Editing a minibinder against a Paenibacillus phospholipase C/D domain protein

The starting design is a 66-residue helical minibinder, and its target is a phospholipase C/D domain-containing protein from Paenibacillus.

Target sequence: MPWPMVHFAVSNQLYAGKPTPYLLLGSIAPDSLHARGQTTREEKGRTHLVQNDQLASPALIMQTLQSYLDERPQVEWKDYIVGYFTHIYTDMKWTHHLYAEYKEQYRGEDIRHSYHQEAAQLEFELQRIAQEQGDDPVSMLLQAEGYAVEPLVTVSEVTKYRDMKIEWLNDAANEPYIVPIYFTLERVEEFVRVTSEELQKLFEQYDIEHLLQPIKID

Starting binder: VPPPADLGDGDFANAEAFFAWYYILGDDNPDDDEYMAEFARRYLSSPNPKYRRLGREILRELERRR

The two are predicted to dock like this:
């Protein structure tokens, strides 16, 4: 699956360059189970709507998103839930499309290590691009507080996971300083664009596209 | 619960995607080697060579984690 800065890029484009702190925090929340330490296949599958060892379908993702939207009235909650389930959609698209192309082209000896090196480099490159655009995803994450998404994730897990990822992104020693061969910025930006467009169409299909823009009361 | 051994090529893309998502793309080391060994054993027994290849890939990943 893609790492936090890819999810932030999708979230940013989905909200037309105006993401909110709760959208960004929600966009990493499905992975917050990793704050428990080592995790099982079943635990990770549960937080990501895996059924029968298959990644969730678009219909399952959108129907589950809708079932959570009305649990709380706050705009912050709705943004958080949008972030949560767009993360799951993005994981599915990344795995079936961009990673599948990578695996087909990969000719090295350690596909996991090579992927993790390119993913880490991409994270730091995307962070620098955001900063050049006047954005600070780390500062935005600190402005939000986690929600429990029962029974998937707890408040404490989300908070701990956010702090773990902020620490990781702020540690320059984590940047491998390689030139990505497979996950180039051009390919990832195209993936972000296409994925965001698909999500916009899904939100229109499910009559929730109003969540992607601020509501103004005259 | 192990994935289906094989019902045809239609399910292979999903089985491959699940393995990739769980073991390759994650930012941590999963602690479920016994479940992965079960996947590999089941897939290696498949009459479909795509599933047998996936089973060998899983075994290679398990050996790398020793």
């Amino acid at each position: 699956m893609p790492w936090p800065m890819v999810h932030f890029a999708v979230s940013n484009q989905l909200y037309a360059g105006k993401p909110t702190p709760y959208l960004l925090l929600g966009s990493i929340a499905p992975d917050s189970l990793h704050a428990r330490g080592q995790t099982t296949r079943e635990e990770k599958g549960r937080t990501h709507l895996v059924q029968n060892d298959q990644l969730a379908s678009p219909a399952l993702i959108m129907q589950t998103l809708q079932s959570y939207l009305d649990e709380r009235p706050q705009v912050e909650w709705k943004d958080y839930i949008v972030g949560y389930f767009t993360h799951i959609y993005t994981d599915m698209k990344w795995t079936h499309h961009l990673y599948a192309e990578y695996k087909e082209q990969y000719r090295g000896e350690d596909i996991r290590h090579s992927y993790h090196q390119e993913a880490a480099q991409l994270e730091f490159e995307l962070q620098r691009i955001a900063q050049e655009q006047g954005d600070d995803p780390v500062s935005m994450l600190l402005q939000a507080e986690g929600y429990a998404v029962e029974p998937l994730v707890t408040v404490s897990e989300v908070t701990k996971y956010r702090d773990m990822k902020i620490e990781w992104l702020n540690d320059a020693a984590n940047e491998p300083y390689i030139v990505p061969i497979y996950f180039t910025l051009e390919r990832v930006e195209e993936f972000v664009r296409v994925t965001s467009e698909e999500l916009q169409k899904l939100f229109e299909q499910y009559d929730i596209e109003h969540l992607l823009q601020p509501i103004k009361i005259d | 619960v192990p994935p289906p051994a094989d019902l045809g090529d239609g399910d292979f893309a999903n089985a491959e995607a699940f393995f990739a998502w769980y073991y390759i793309l994650g930012d941590d080391n999963p602690d479920d080697d016994e479940y992965m060994a079960e996947f590999a054993r089941r897939y290696l027994s498949s009459p479909n060579p795509k599933y047998r290849r996936l089973g060998r890939e899983i075994l290679r990943e398990l050996e790398r984690r020793r």

The binder rests mainly on its first helix and the following loop. Its Trp21 lies among target Met1, Lys44, His48, Val50 and Leu55 and hydrogen-bonds to Asp91, while its Ile24 and Leu25 meet target Tyr99. The second and third helices add outlying contacts. Every structure and every effect on binding here comes from computation, not experiment. All edits are to the binder.

1. Phe18, in the first helix, packs against target Arg41, Val50 and Asp53. Would changing phenylalanine 18 to leucine give a firmer predicted hold?

Result: Yes, firmer, and this variant becomes the running best. Leucine trades target Arg41 for Leu55, and the backbone of binder Trp21 gains a hydrogen bond to target Lys44. The smaller side chain may let the helix settle more snugly.

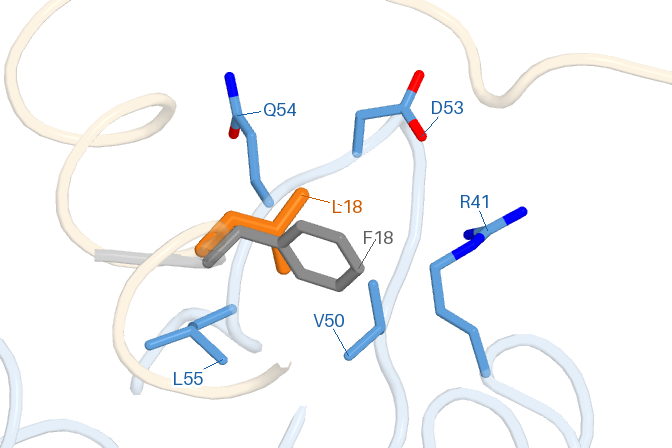
Phenylalanine 18 to leucine near target Arg41, Val50, Asp53 and Leu55, with the old side chain gray, the new one orange and target residues blue. Throughout, dashed lines are the polar contacts of just the one model drawn; some don't hold up in repeat predictions, and the text doesn't count them.

2. Asn14 in the first helix touches target Gln54, Tyr35 in the second touches Arg41, and Glu57 in the third pairs with Lys103. Which way do asparagine 14 to methionine, tyrosine 35 to methionine and glutamate 57 to arginine together move predicted binding?

Result: Sharply downward, with no reliable placement on the target. Arginine may repel target Lys103, but the three effects cannot be separated.

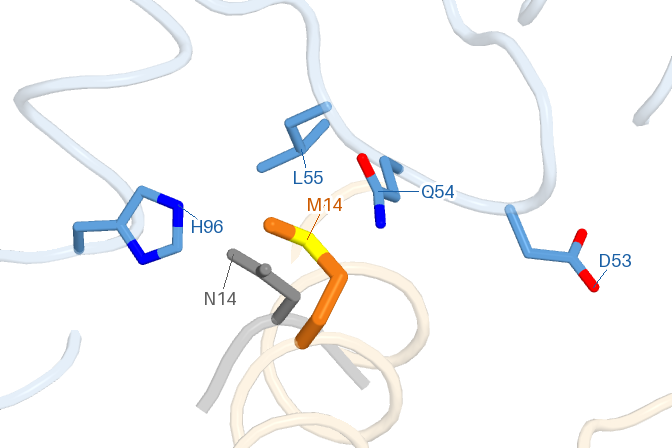
Asparagine 14 to methionine near target Asp53, Gln54, Leu55 and His96.

3. Tyr22, in the first helix, lies against target Arg41, Lys44 and Gly45. Does the tyrosine 22 to arginine variant retain less predicted affinity than the running best?

Result: Yes, far less, and its position becomes uncertain. The edit swaps a packing ring for a positive charge beside two positive target residues, probably a poor match.

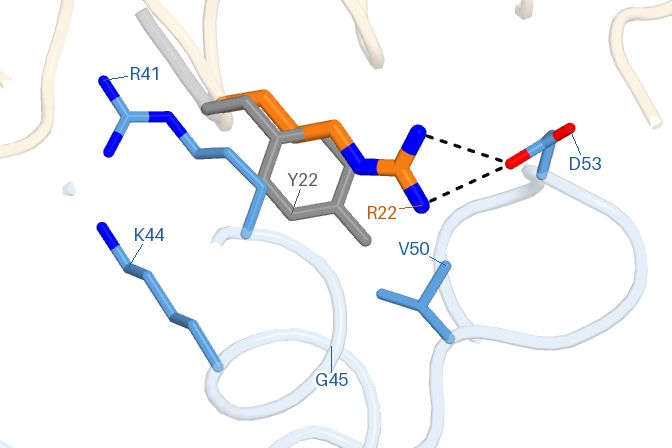
Tyrosine 22 to arginine near target Arg41, Lys44 and Gly45.

4. Arg64, in the third helix, hydrogen-bonds to the backbone of target Glu109. With arginine 64 to alanine, would the modelled binder hold on more firmly?

Result: No, less firmly. Alanine makes no lasting contact, presumably because it is too short to reach the target loop.

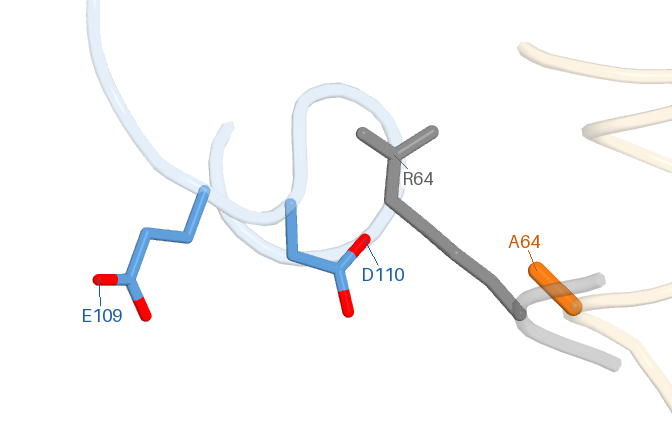
Arginine 64 to alanine near target Glu109 and Asp110.

5. Ala17, in the first helix, packs against target His96. In what direction, if any, does alanine 17 to arginine move predicted binding?

Result: Downward, and no dependable binding arrangement emerges. A long, charged side chain may not fit where a methyl group sat.

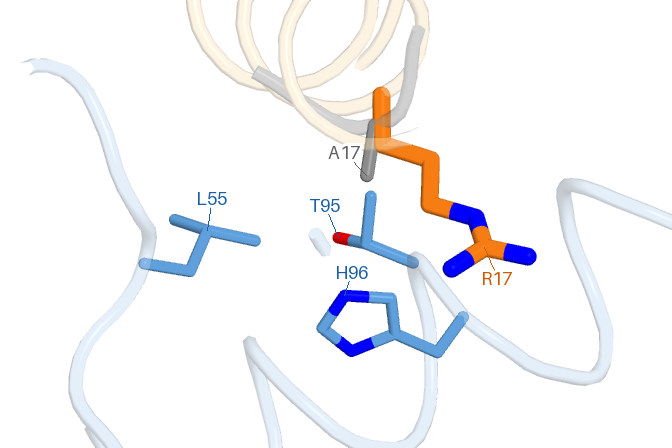
Alanine 17 to arginine near target Leu55, Thr95 and His96.

6. Glu16, in the first helix, forms a salt bridge with target Lys103. In the loop, Leu25 packs against target Met1, Thr95, Tyr99 and Tyr115, and Pro30 grazes Thr39. Is less affinity predicted after glutamate 16 to leucine, leucine 25 to methionine and proline 30 to glutamate?

Result: Yes, much less, and the binder cannot be placed with confidence. Losing the salt bridge or disturbing the Leu25 packing could each contribute.

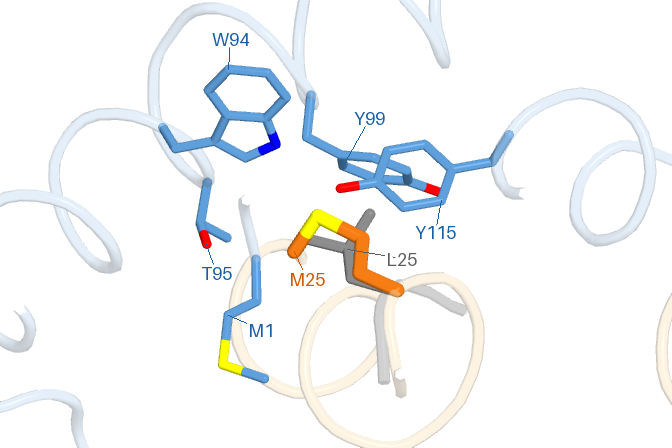
Leucine 25 to methionine near target Met1, Thr95, Tyr99 and Tyr115.

7. Ala17 meets target His96, Leu25 fills the patch by Tyr99, and Arg64 bonds to Glu109. Would alanine 17 to aspartate, leucine 25 to phenylalanine and arginine 64 to glutamine tighten the predicted hold?

Result: No, they loosen it greatly, leaving the placement unresolved. Crowding at positions 17 or 25 is plausible, though no edit can be singled out.

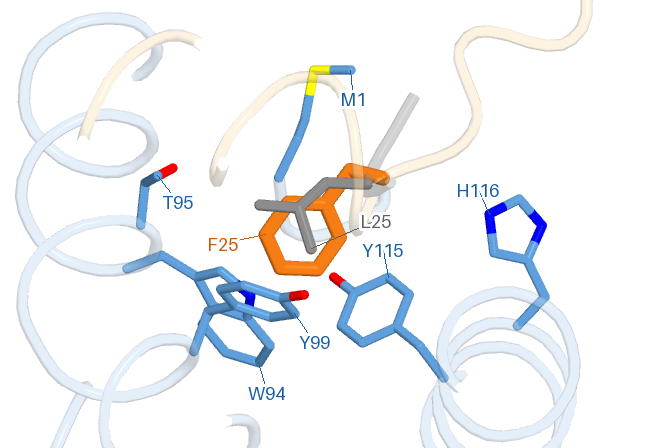
Leucine 25 to phenylalanine near target Met1, Thr95, Tyr99 and Tyr115, with the variant laid onto the earlier design's pose.

8. Tyr22 lies on target Arg41, Lys44 and Gly45, Leu25 sits by Tyr99, and the loop's Asn29 hydrogen-bonds to Thr39. Where do tyrosine 22 to phenylalanine, leucine 25 to glutamine and asparagine 29 to serine take computed binding?

Result: Downward. Phe22 keeps only target Arg41, Gln25 makes a backbone hydrogen bond to Lys44 in place of the old packing, and Ser29 just brushes Gln38. Binder Trp21 also loses target Val50 and its bond to Lys44. Reduced nonpolar packing may explain the combined loss.

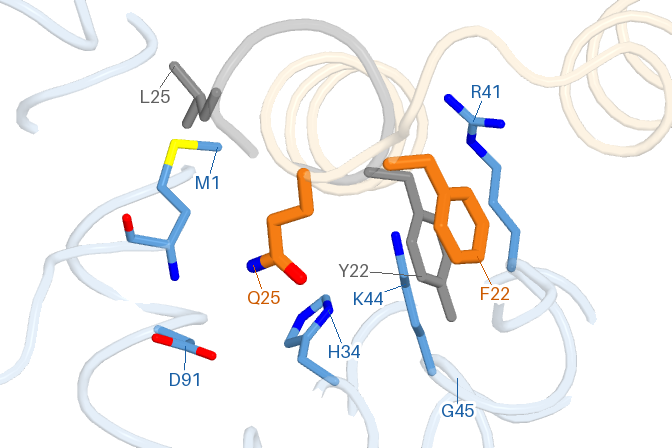
Leucine 25 to glutamine and tyrosine 22 to phenylalanine near target Met1, Arg41, Lys44 and Gly45, with the old binder laid onto the new pose.

9. Arg64 still bonds to the backbone of target Glu109. Does the arginine 64 to aspartate variant retain less predicted affinity?

Result: Yes, it retains less. Like alanine, aspartate finds no stable contact. Short reach could explain both, and target Glu109 and Asp110 may also repel an acid.

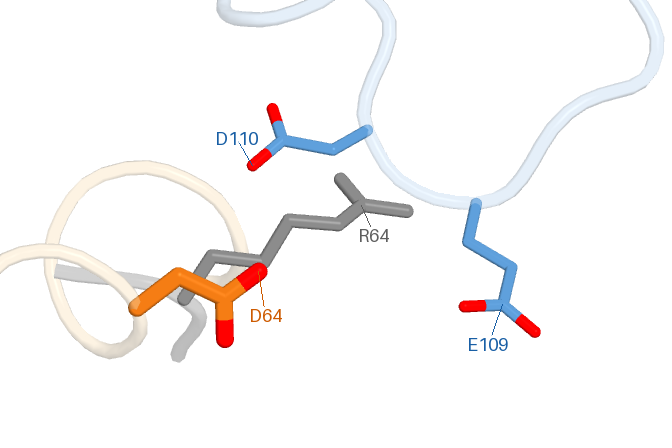
Arginine 64 to aspartate near target Glu109 and Asp110.

10. Glu16 pairs with target Lys103. With glutamate 16 to tryptophan, is a firmer hold expected?

Result: No, a far weaker one, with no trustworthy placement. A bulky neutral ring cannot supply the salt bridge, which suggests that the charge pair matters.

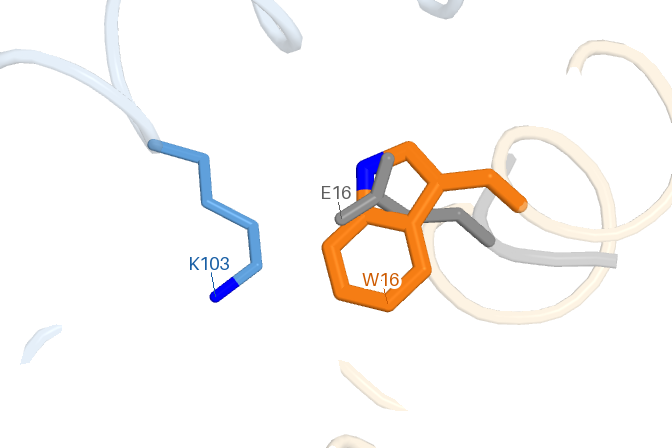
Glutamate 16 to tryptophan beside target Lys103.

11. Glu57 also forms a salt bridge with target Lys103. Which way, if any, does glutamate 57 to methionine move predicted binding?

Result: Downward. Methionine keeps no consistent contact, so this lysine seems to favor both of its acidic partners.

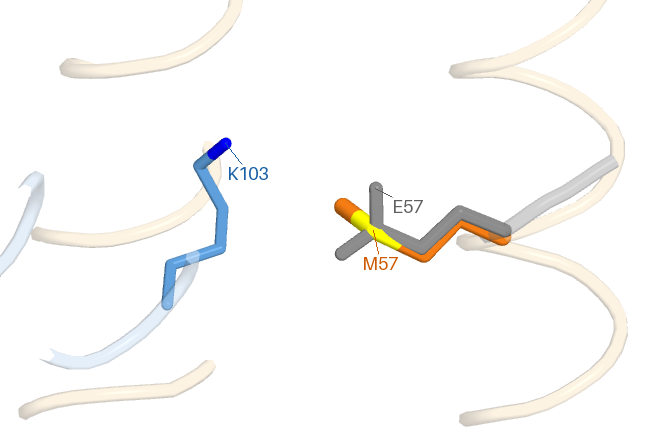
Glutamate 57 to methionine beside target Lys103.

12. Ile24, ending the first helix, packs on target Tyr99 and Arg112, and its backbone hydrogen-bonds to His116. Does isoleucine 24 to leucine leave less predicted affinity?

Result: Yes, less. Leucine keeps target Tyr99 but meets Lys103 instead of Arg112 and His116, and binder Trp21 loses its bond to target Asp91. The two side chains are the same size, so branching probably matters for seating the helix.

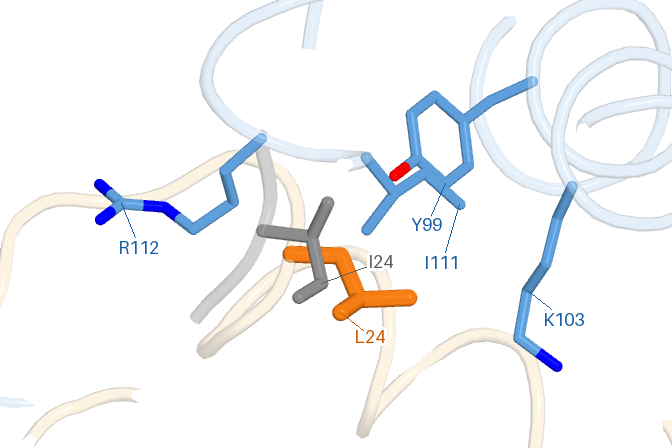
Isoleucine 24 to leucine near target Tyr99, Lys103, Ile111 and Arg112.

13. The backbone of Gly26, in the loop, hydrogen-bonds to target Arg112. Would glycine 26 to tryptophan strengthen the modelled hold?

Result: No, it weakens it. That bond survives, but the binder shifts, breaking the salt bridge from its Glu16 to target Lys103 and the contact from its Trp21 to target Val50. The turn may need glycine's small size or flexibility.

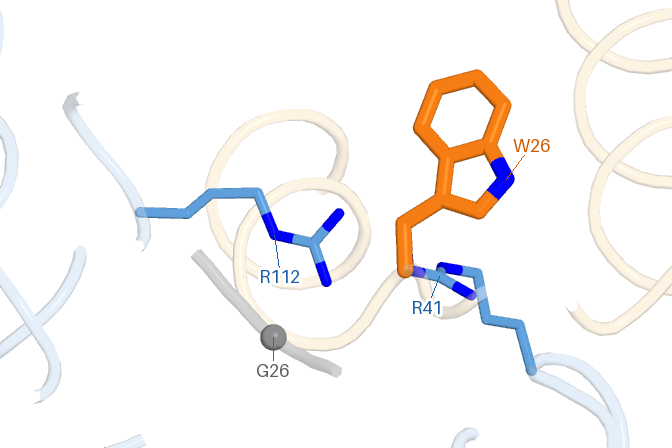
Glycine 26 to tryptophan near target Arg41 and Arg112, with the old binder laid onto the new pose.

14. Leu18 packs on target Val50, Asp53 and Leu55, the loop's Asp27 skims His34 and Arg112, and Tyr35 rests on Arg41. How does predicted binding move with leucine 18 to phenylalanine, aspartate 27 to asparagine and tyrosine 35 to leucine?

Result: Steeply downward, without a convincing placement. Undoing the first variant's edit probably contributes, but the shares of the lost charge and the lost tyrosine are unknown.

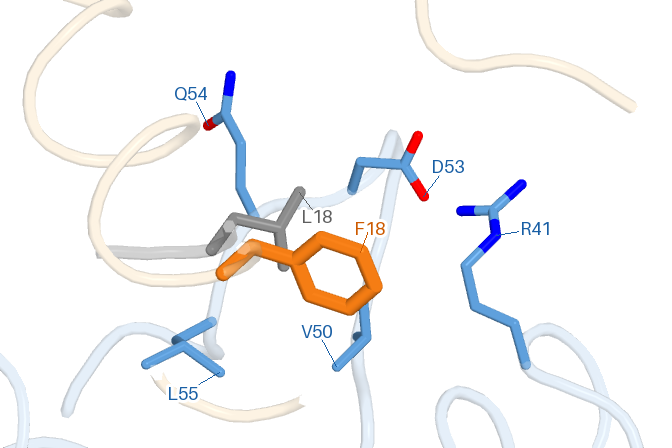
Leucine 18 to phenylalanine near target Arg41, Val50, Asp53 and Leu55.

15. Asn29 hydrogen-bonds to target Thr39. Does the asparagine 29 to threonine variant retain less predicted affinity than the running best?

Result: No, it holds more and becomes the running best. Threonine only lightly touches target His34 and Thr39, while binder Arg64 now packs against target Arg112 despite their like charges. These contacts do not explain the gain.

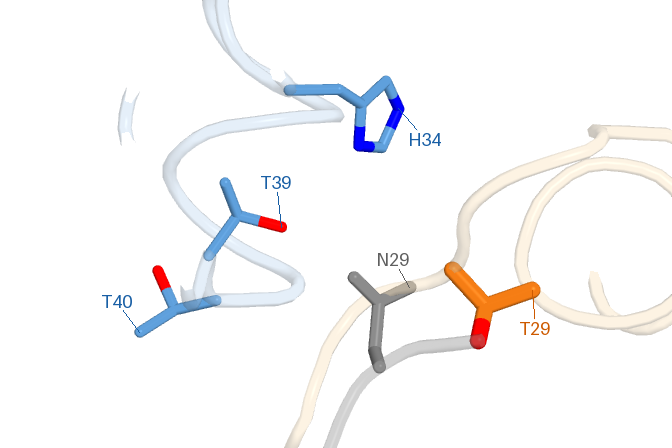
Asparagine 29 to threonine near target His34, Thr39 and Thr40.

16. In the new running best, Asp27 touches target Trp3 and pairs with Lys165, Pro30 packs on Thr40, Arg41 and Lys44, and Arg64 lies against Arg112. Would aspartate 27 to glutamate, proline 30 to valine and arginine 64 to leucine give a firmer predicted hold?

Result: Yes, firmer, and all three are carried forward. Glu27 keeps the salt bridge, packs on target His34 and hydrogen-bonds to Tyr161 and, through its backbone, Lys44, although it nears the target's acidic Asp31. Val30 touches target Gln38 and makes a backbone hydrogen bond with Thr39. Leu64 packs on target Asp110, removing a like-charge pairing. Glutamate's longer reach and valine's backbone NH, which proline lacks, may help, but the credit belongs to the set.

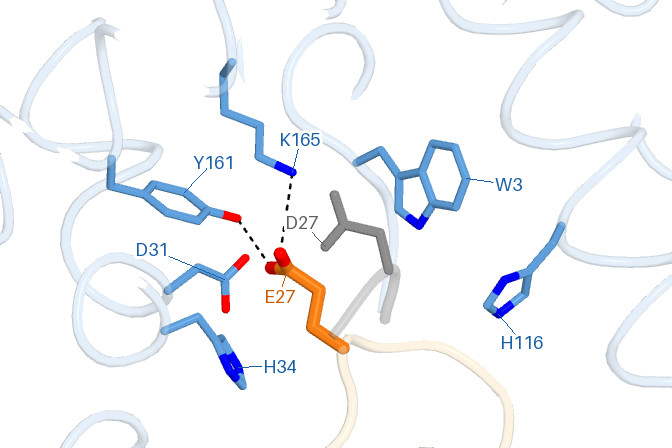
Aspartate 27 to glutamate near target Trp3, Asp31, His34, Tyr161 and Lys165.

17. Gly26 now grazes target Met1, Lys44, Arg112 and His116. In what direction, if any, does glycine 26 to alanine move predicted binding?

Result: Downward. Alanine makes the same faint contacts, but binder Tyr22 loses its backbone bond to target Lys44, and binder Glu27 loses target His34. Since tryptophan also fares worse, the loop probably favors a shape most accessible to glycine.

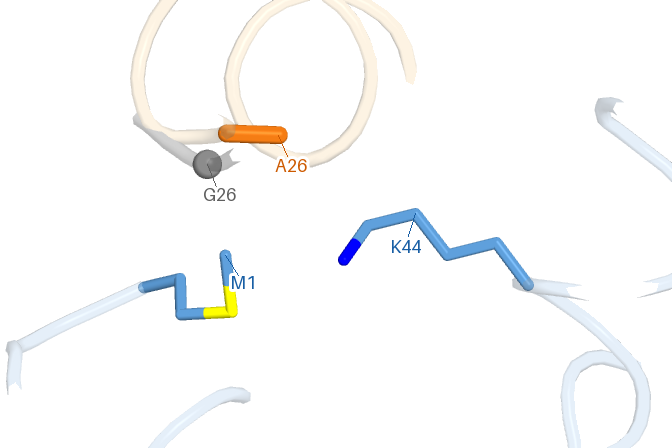
Glycine 26 to alanine near target Met1 and Lys44.

The best design overall is variant 16, predicted to bind far better than the start and with a confidently modelled interface. It carries phenylalanine 18 to leucine, aspartate 27 to glutamate, asparagine 29 to threonine, proline 30 to valine and arginine 64 to leucine.

Final binder: VPPPADLGDGDFANAEALFAWYYILGEDTVDDDEYMAEFARRYLSSPNPKYRRLGREILRELELRR

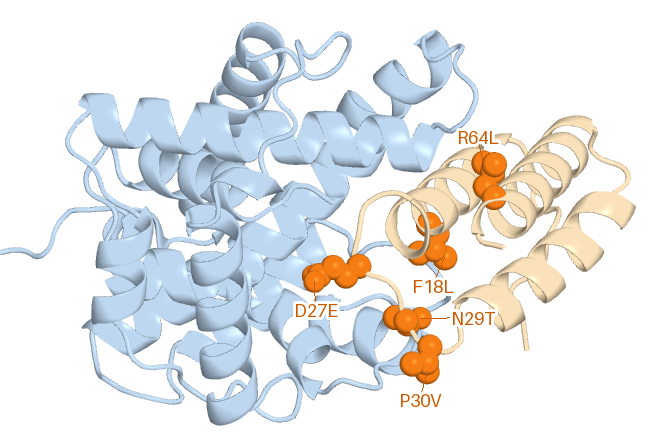
The whole final complex, with the target pale blue, the binder pale orange and the side chains that differ from the start as orange spheres.

What does this target want from a binder? The predictions favor a closely fitted first helix, with small Ala17 against target His96, leucine at 18 by target Leu55, Tyr22 along target Arg41 and Lys44, and isoleucine at 24 on target Tyr99. Binder Trp21 is central but never edited, and Leu25 packs widely, though it is only ever replaced alongside other edits. Glutamates at 16 and 57 suit target Lys103. In the loop, the predictions favor Gly26 and Thr29, and, as a set, Glu27 reaching target Lys165, Val30 by target Thr39, and the third helix's Leu64 on target Asp110. They disfavor arginine at 17 or 22, replacing Gly26, giving up either acid beside target Lys103, and short side chains at 64.